# Designing an antibody Fv against a KTSC domain-containing protein

The target was a bacterial KTSC domain-containing protein.

Target sequence: MNREPVASSTIVTIGYDEPSQTLEVEFKSGGIYQYYNVPQGLVDGLMQASSKGQFLHYQIKNAYPYSRIG

Starting Fv, numbered sequentially along each chain: VH: QVQLVQSGAEVKKPGASVKVSCKAFGYTFTDSAIHWVRQAPGQGLEWVGWILPYSGSTRYAQKFQGRVTMTRDTSISTAYMELSRLRSDDTAVYYCARNPTEGGIYFDSWGQGTMVTVSS VL: DIQMTQSPSSVSASVGDRVTIACQASQYIRIFLNWYQQRPGKAPQLLIYKASNLQSGVPSRFSGSGSGTDFTLTINSLQPEDFATYYCQQSYGKSYTFGGGTKLEIK

Backbone model:
């Protein structure tokens, strides 16, 4: 999945594949995670959030299935 | 220890509403989703929806869309589920359940259940 | 919604037996399948999450396997406390649907 760099204290890159609704996040801690069944509108909110780390933690991680892939 | 304590049994007439509470203990309430699951007598489990206590965001199963409202009060670590326009097939035990912060979507702690009886 | 088909609906077994319960999803759900135990008159309790991860405090005689659409719960060397109803649940889709349950009874 193609990922783009973001300005964040905890996140390095974010990517999204709309057909599969899969959000992929690379963390500065070294982990790469995929979040499944994430609607486009929530991804838009993440990309616009002042704290992407807090948005991800409270809005996505708590509500969507995910796996570490790397 | 994580504990979810629910409000007591309710008897309602068709057309009424019911509001069930779920008070959380033993963890940071705003860190975990609260799910609601019901079980009609002698039947299986049915997912109703969830609330994210941090933001108040909700998602409901389509069957309940328009009749269910989930809310919370973070000052008392309590989640609520309100079901309106009750009918006899809403008779069930209603459970709240916690989805932990880590490891994905699964329900590692459950309330004791609240029996809601809808009869004319 | 993703439908979960659980089989058998009931099984009779003796203490010490090995029992296998199957759960099939109507769509691909990767590994997002959980198993719960419910004793009569009690709330469900988590046994297995994400197909094969044993919940803390659950005896090692319980194990889960599978991915995609086909999943199994295995109970080795049944104990008296294992006579209960077992539910699978998918957590991949928009709604988190349960199987119809398997009642495990003492023979």
């Amino acid at each position: 999945m193609n990922r783009e760099p973001v300005a964040s204290s905890t996140i390095v890159t974010i990517g999204y594949d709309e057909p599969s609704q899969t959000l992929e996040v690379e963390f500065k801690s070294g982990g790469i995670y995929q979040y499944y069944n994430v609607p486009q509108g929530l991804v838009d909110g993440l990309m616009q959030a002042s704290s992407k780390g807090q948005f991800l933690h409270y809005q996505i991680k708590n509500a969507y299935p995910y796996s570490r892939i790397g | 220890q994580v504990q979810l304590v629910q409000s007591g049994a309710e008897v309602k007439k068709p057309g009424a509403s019911v509001k069930v509470s779920c008070k959380a203990f033993g963890y940071t309430f705003t860190d975990s989703a609260i799910h609601w699951v019901r079980q009609a007598p002698g039947q299986g489990l049915e997912w109703v929806g969830w609330i994210l206590p941090y933001s108040g965001s909700t998602r409901y199963a389509q069957k309940f869309q328009g009749r269910v409202t989930m809310t919370r009060d973070t000052s008392i670590s309590t989640a609520y589920m309100e079901l309106s326009r009750l009918r006899s097939d809403d008779t069930a035990v209603y459970y709240c359940a916690r989805n932990p912060t880590e490891g994905g979507i699964y329900f590692d702690s459950w309330g004791q259940g609240t029996m809601v009886t809808v009869s004319s | 919604d993703i439908q979960m088909t659980q089989s058998p609906s009931s099984v009779s077994a003796s203490v010490g037996d090995r029992v296998t319960i199957a759960c099939q999803a109507s769509q691909y759900i990767r590994i997002f399948l959980n198993w719960y135990q419910q004793r009569p008159g009690k709330a469900p309790q988590l046994l297995i999450y994400k197909a094969s991860n044993l919940q803390s405090g659950v005896p090692s005689r319980f194990s889960g396997s599978g991915s995609g659409t086909d999943f199994t719960l295995t109970i080795n060397s049944l104990q008296p406390e294992d006579f209960a109803t077992y539910y699978c649940q998918q957590s991949y889709g928009k709604s988190y649907t349960f199987g119809g349950g398997t009642k495990l009874e003492i023979k």

All structures and outcomes here were computed by prediction, and none was measured in an assay.

1. The VL R30K variant showed poorer predicted binding than the starting template. In CDR-L1, Arg30 had rested against target Tyr36. Arginine's flat guanidinium group may have suited that ring better in this setting, but the lysine variant could not be placed reliably on the target.

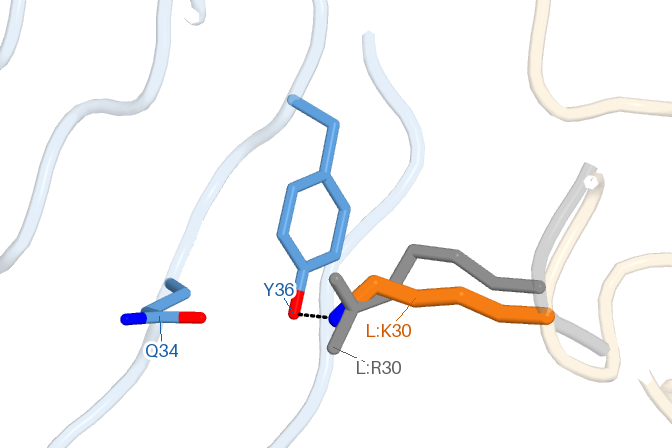
VL R30K near target Gln34 and Tyr36, with the old side chain gray, the new one orange and target residues blue. Dashes in these pictures mark polar contacts in a single prediction; the text follows the consensus of the predictions, so the two can differ.

2. VH N99L was assessed next, and its modelled binding was weaker than the template's. Asn99 in CDR-H3 had only grazed target Asn62. Leucine removed a polar amide from that neighborhood, although so slight a contact, with no dependable new structure, left the loss unexplained.

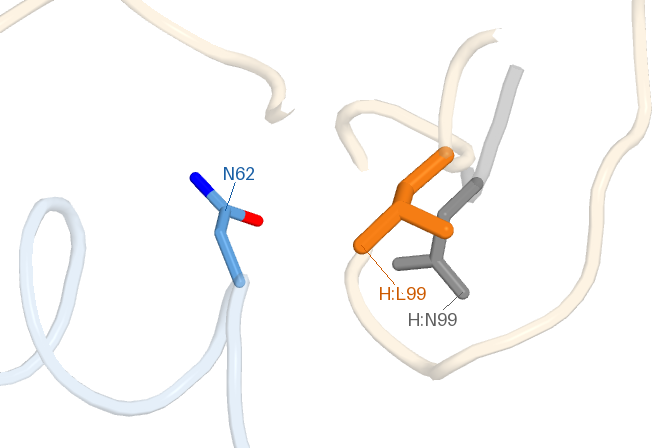
VH N99L beside target Asn62.

3. For VH D31E + S55G + G103L, predicted affinity was sharply down. Each original residue had made a hydrogen bond: the Asp31 backbone (CDR-H1) to target Asn62, Ser55 (CDR-H2) to target Gln59, and the Gly103 backbone (CDR-H3) to target Tyr66. The variant's placement was uncertain, and this round could not apportion the blame.

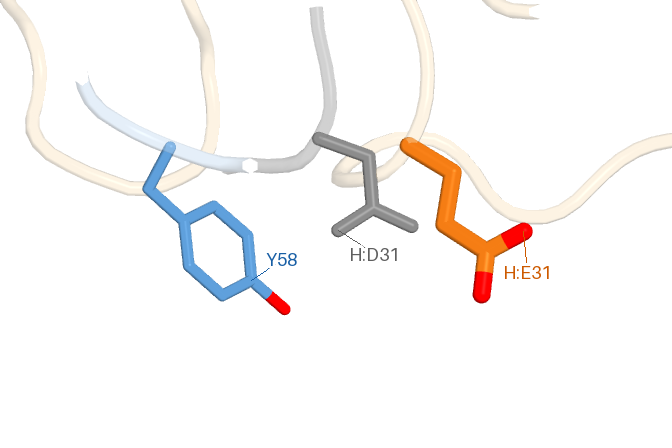
VH D31E near target Tyr58.

4. The binder was altered by VH T101N, and its predicted grip tightened. Thr101 in CDR-H3 had merely brushed target His57, Lys61, Asn62 and Tyr66. Asparagine hydrogen-bonded to His57 and settled against Lys61 and Asn62, probably because its amide reached farther into this polar patch than threonine's hydroxyl. This variant became the template.

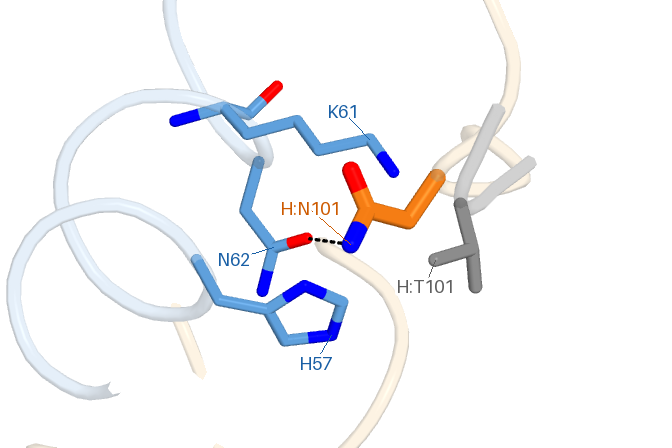
VH T101N among target His57, Lys61 and Asn62.

5. The VH G103Y variant showed far poorer predicted binding. Gly103 in CDR-H3 had used its backbone to hydrogen-bond to target Tyr66, and no convincing complex emerged with tyrosine. Glycine permits close approaches and unusual backbone angles, either of which this loop may have needed.

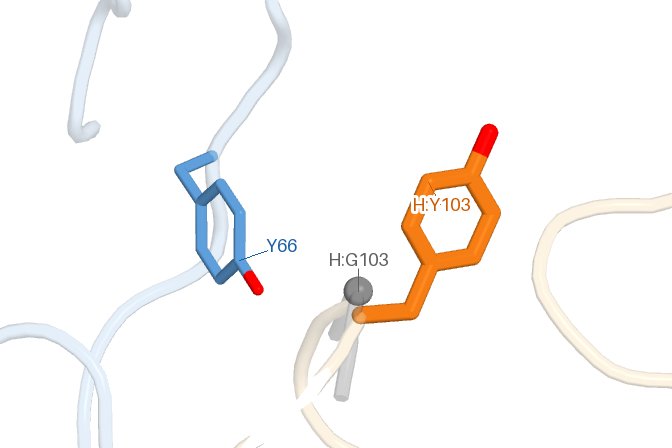
VH G103Y beside target Tyr66.

6. With VH G103M, computed binding was far weaker than the template's. Again there was no trustworthy structure in which to check the bond to target Tyr66. A flexible side chain had failed as the ring had, suggesting that this CDR-H3 position needed glycine's small size or backbone freedom.

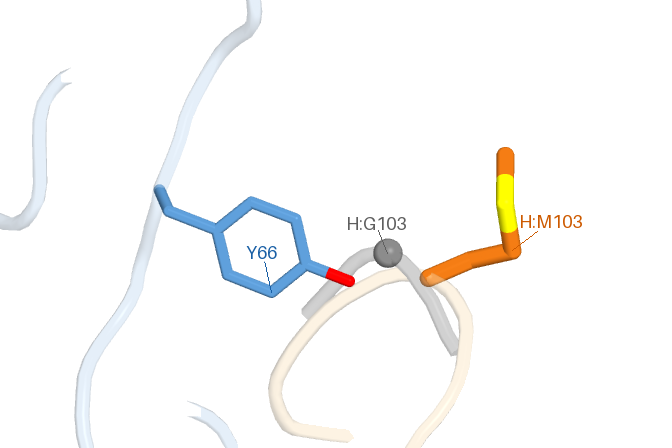
VH G103M beside target Tyr66.

7. For VH Y54I + VH N101Y + VL R30S, expected affinity fell steeply. The substitutions replaced VH Tyr54 and VL Arg30, which had leaned on target Tyr58 and Tyr36 respectively, and removed the amide bonded to target His57. Several supports may have weakened together, but the new contacts could not be established.

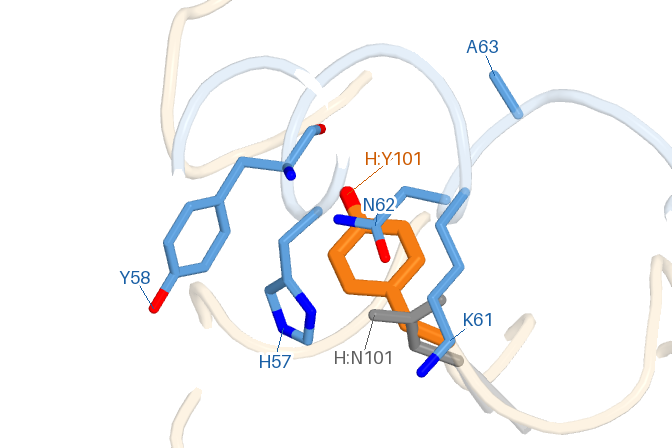
VH N101Y laid onto the template's pose, near target His57, Tyr58, Lys61 and Asn62.

8. Substitution VH Y54L loosened the modelled grip. Leucine at this CDR-H2 position still lay against target Tyr58, but elsewhere VH Asn99 lost the hydrogen bond it made in this template to the target Asn62 backbone. An aromatic partner for Tyr58 may have seated the binder better than an aliphatic one.

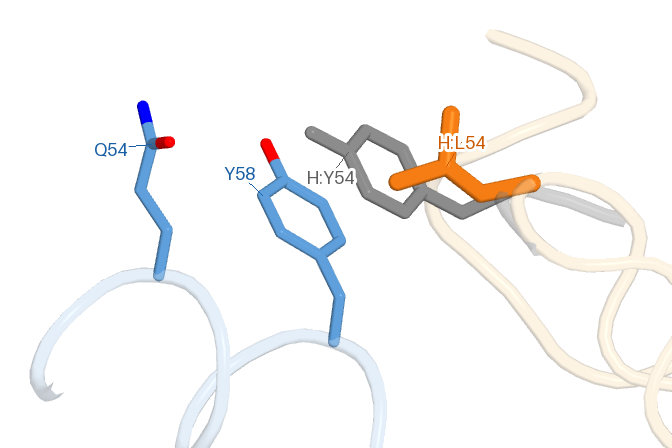
VH Y54L with target Gln54 and Tyr58.

9. The VH A33E variant showed much poorer computed binding. Ala33 in CDR-H1 had sat just within reach of target Asn62. The variant had no well-defined binding position, plausibly because a long, charged glutamate could not be accommodated where a methyl group had been.

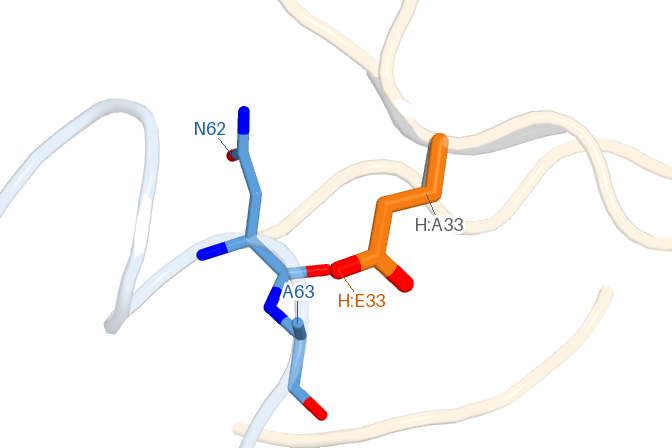
VH A33E overlaid on the template's pose, beside target Asn62 and Ala63.

10. When VH N99L + VH N101W + VL R30G was assessed, predicted binding was far weaker than the template's. CDR-H3 gave up the amides bonded to the target Asn62 backbone and to His57, while CDR-L1 lost a side chain touching target Tyr36. Hydrophobic replacements probably suited the polar patch poorly, though no reliable structure supported that reading.

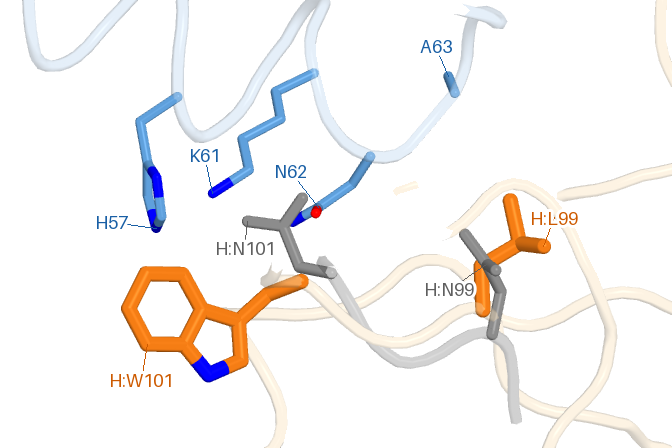
VH N99L + N101W with target His57, Lys61, Asn62 and Ala63.

11. For VH L52F + R59Y + I105V, modelled affinity dropped heavily. In CDR-H2, Leu52 had nestled against target Gln59, Asn62 and Ala63, while Arg59 only skimmed target Tyr64 in this template. Ile105 in CDR-H3 had covered target Ala63, Tyr64 and Pro65. Reshaping both aliphatic residues may have spoiled the fit, but the resulting complex was too uncertain to tell.

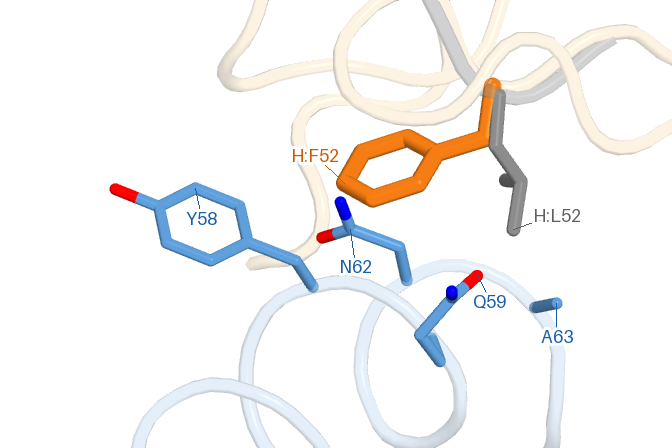
VH L52F laid onto the template's pose, among target Tyr58, Gln59, Asn62 and Ala63.

12. The binder was altered by VH N101Y alone, and its predicted grip loosened. Tyrosine lay against target His57 and Lys61 but lacked asparagine's hydrogen bond to His57 and its packing with Asn62. Added bulk apparently could not replace a well-placed polar group in CDR-H3.

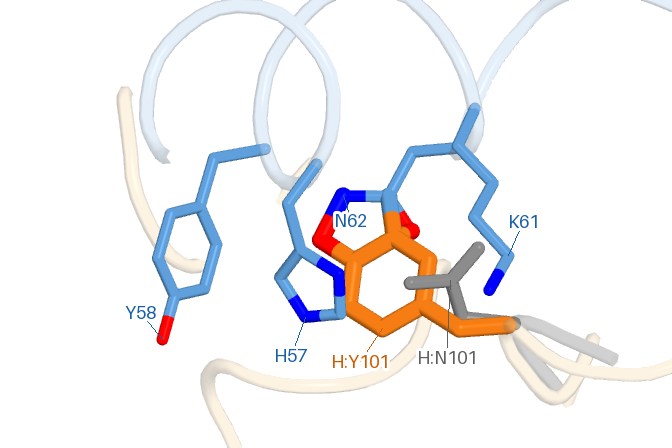
VH N101Y with target His57, Tyr58, Lys61 and Asn62.

13. The VH S57Y + VH N101K + VL R30K variant showed far poorer predicted binding. Ser57 in CDR-H2 had lightly touched target Gln59, VH Asn101 had bonded to target His57, and VL Arg30 had met target Tyr36. Crowding by the tyrosine or repulsion between VH Lys101 and target Lys61 was possible, but the variant gave no clear arrangement to examine.

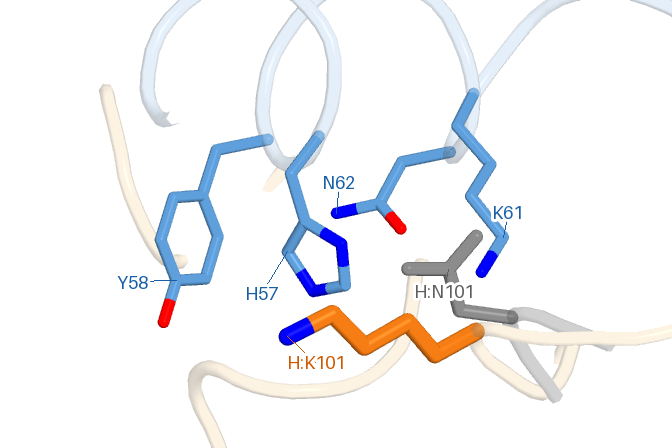
VH N101K overlaid on the template's pose, near target His57, Tyr58, Lys61 and Asn62.

14. With VH W50I + VL R30K + VL K94P, predicted binding was far stronger than the template's. Ile50 in CDR-H2 kept tryptophan's contact with target Ala63, and VL Lys30 kept arginine's with target Tyr36. Pro94 in CDR-L3 grazed target Asn37, whereas Lys94 had lacked a steady partner. Elsewhere, VH Arg59 gained a hydrogen bond to the target Ala63 backbone, and the backbones of VH Asn99 and Pro100 gained bonds to target Asn62. The VH Asp31 backbone lost its bond to Asn62, as did the VH Asn99 side chain. A smaller residue at VH 50 or a stiffer CDR-L3 may have let the surfaces settle together, but no substitution could be credited separately, and R30K alone had been unfavorable in round 1. All three passed into the new template.

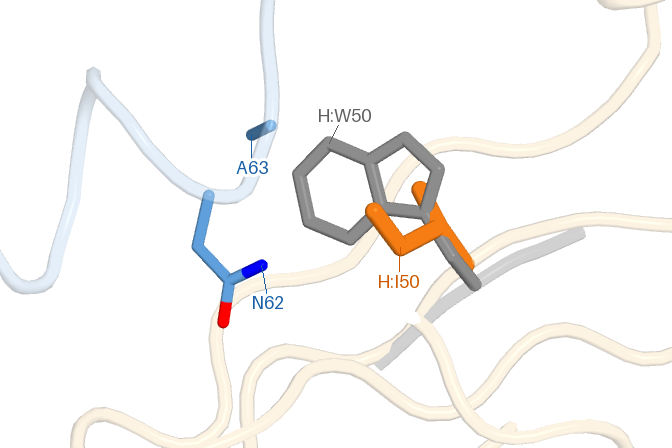
VH W50I beside target Asn62 and Ala63.

15. For VH I105Y, computed affinity was sharply down. Isoleucine in CDR-H3 had spanned target Ala63, Tyr64 and Pro65; tyrosine traded Pro65 for Asn62 and hydrogen-bonded to the Ala63 backbone. However, VH Ala33 and Asn99 lost their backbone bonds to Asn62, and VH Ile50 lost its packing against Ala63. The larger ring seemingly gained its contacts at its neighbors' expense.

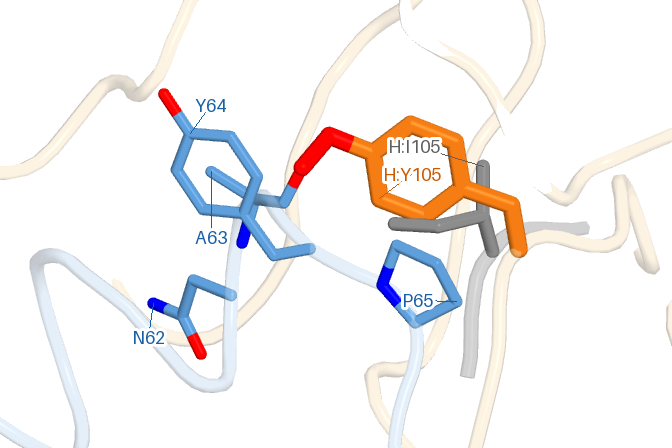
VH I105Y against target Asn62, Ala63, Tyr64 and Pro65.

16. Substitutions VH Y54K + VH N101F + VL Y96V greatly loosened the expected grip. VH Tyr54 had rested on target Tyr58, VH Asn101 had hydrogen-bonded to target His57, Lys61 and Asn62, and Tyr96 in CDR-L3 had bonded to the target Ala63 backbone. Phenylalanine and valine offered no polar side-chain groups, a likely cost, although the complex could not be modelled with confidence.

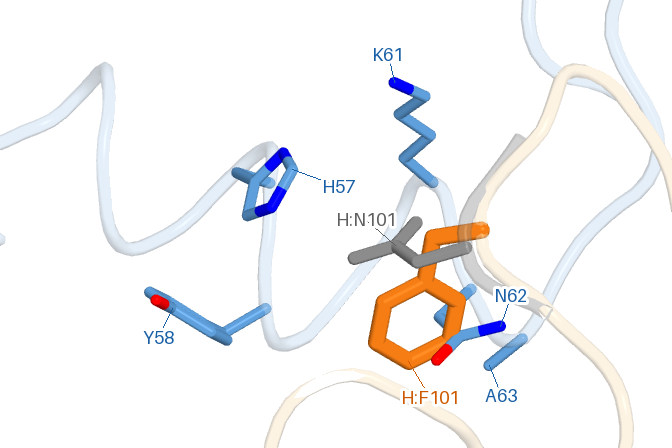
VH N101F laid onto the template's pose, near target His57, Tyr58, Lys61 and Asn62.

17. The VH L52T variant showed poorer predicted binding. Leucine in CDR-H2 had fitted against target Gln59, Asn62 and Ala63, whereas threonine scarcely reached Tyr58, Asn62 and Ala63. VH Tyr54 gained a hydrogen bond to target Gln54, and VH Asn101 gained packing with target His57, but these apparently did not repay the lost contact.

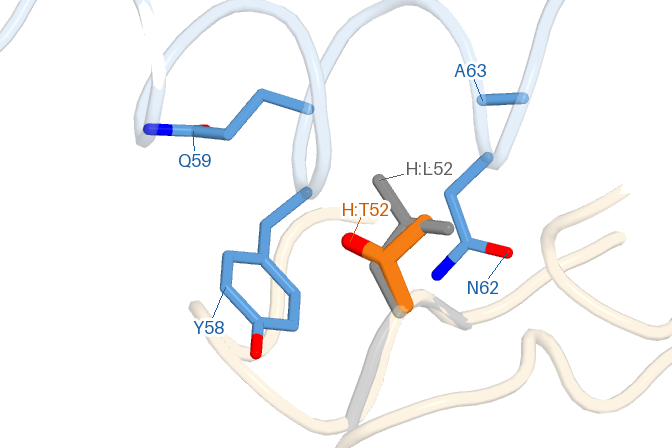
VH L52T among target Tyr58, Gln59, Asn62 and Ala63.

18. When VH I50P was assessed, modelled binding was far weaker than the template's. Isoleucine had pressed on target Ala63, but proline held no steady contact. Although VH Asn101 gained a hydrogen bond to target Asn62, the backbones of VH Ala33 and Asn99 lost theirs, and VH Arg59 lost its bond to target Tyr64. Proline, which lacks a backbone NH, may also have distorted the base of CDR-H2.

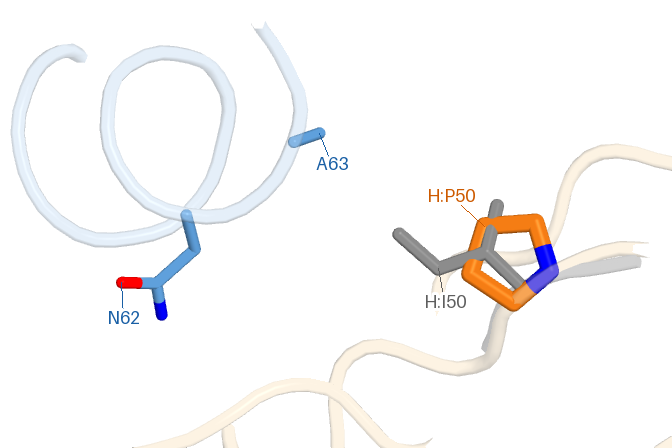
VH I50P near target Asn62 and Ala63.

The best design was the template from round 14, carrying VH W50I + VH T101N + VL R30K + VL K94P, and it was predicted to bind far better than the start.

Final sequence: VH: QVQLVQSGAEVKKPGASVKVSCKAFGYTFTDSAIHWVRQAPGQGLEWVGIILPYSGSTRYAQKFQGRVTMTRDTSISTAYMELSRLRSDDTAVYYCARNPNEGGIYFDSWGQGTMVTVSS VL: DIQMTQSPSSVSASVGDRVTIACQASQYIKIFLNWYQQRPGKAPQLLIYKASNLQSGVPSRFSGSGSGTDFTLTINSLQPEDFATYYCQQSYGPSYTFGGGTKLEIK

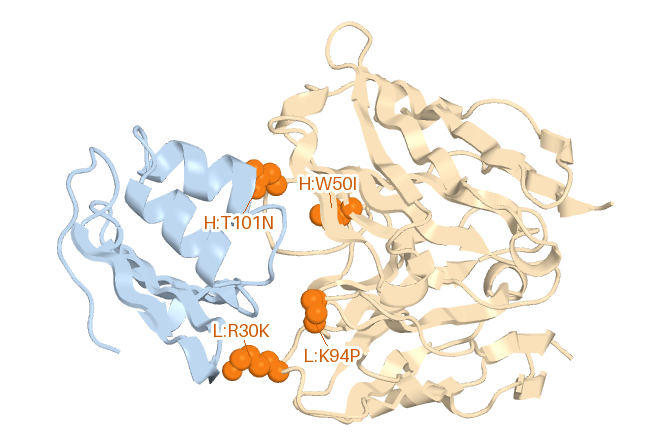
The whole final complex, with the target pale blue, the binder pale orange and side chains that differ from the start as orange spheres.

The predictions favored a binder that surrounded target Asn62 and Ala63 with hydrogen bonds and medium-sized aliphatic side chains. VH Ile50, Leu52 and Ile105 supplied the packing, while VH Ala33, Arg59, Asn99 and Pro100 and VL Tyr96 supplied bonds. At VH 101, asparagine suited the patch of target His57, Lys61 and Asn62 best among the residues tried.

Around this core, the favored design set aromatic VH Tyr54 against target Tyr58, VH Ser55 and Ser57 against target Gln59, and acidic VH Glu102 against target Lys61. VL Lys30, Phe32 and Tyr92 covered target Tyr36. Several of these positions were never varied alone, so their preferences remained open. The predictions disfavored bulk at VH 103, glutamate at VH 33, tyrosine at VH 101 or 105, leucine at VH 54 or 99, threonine at VH 52 and proline at VH 50.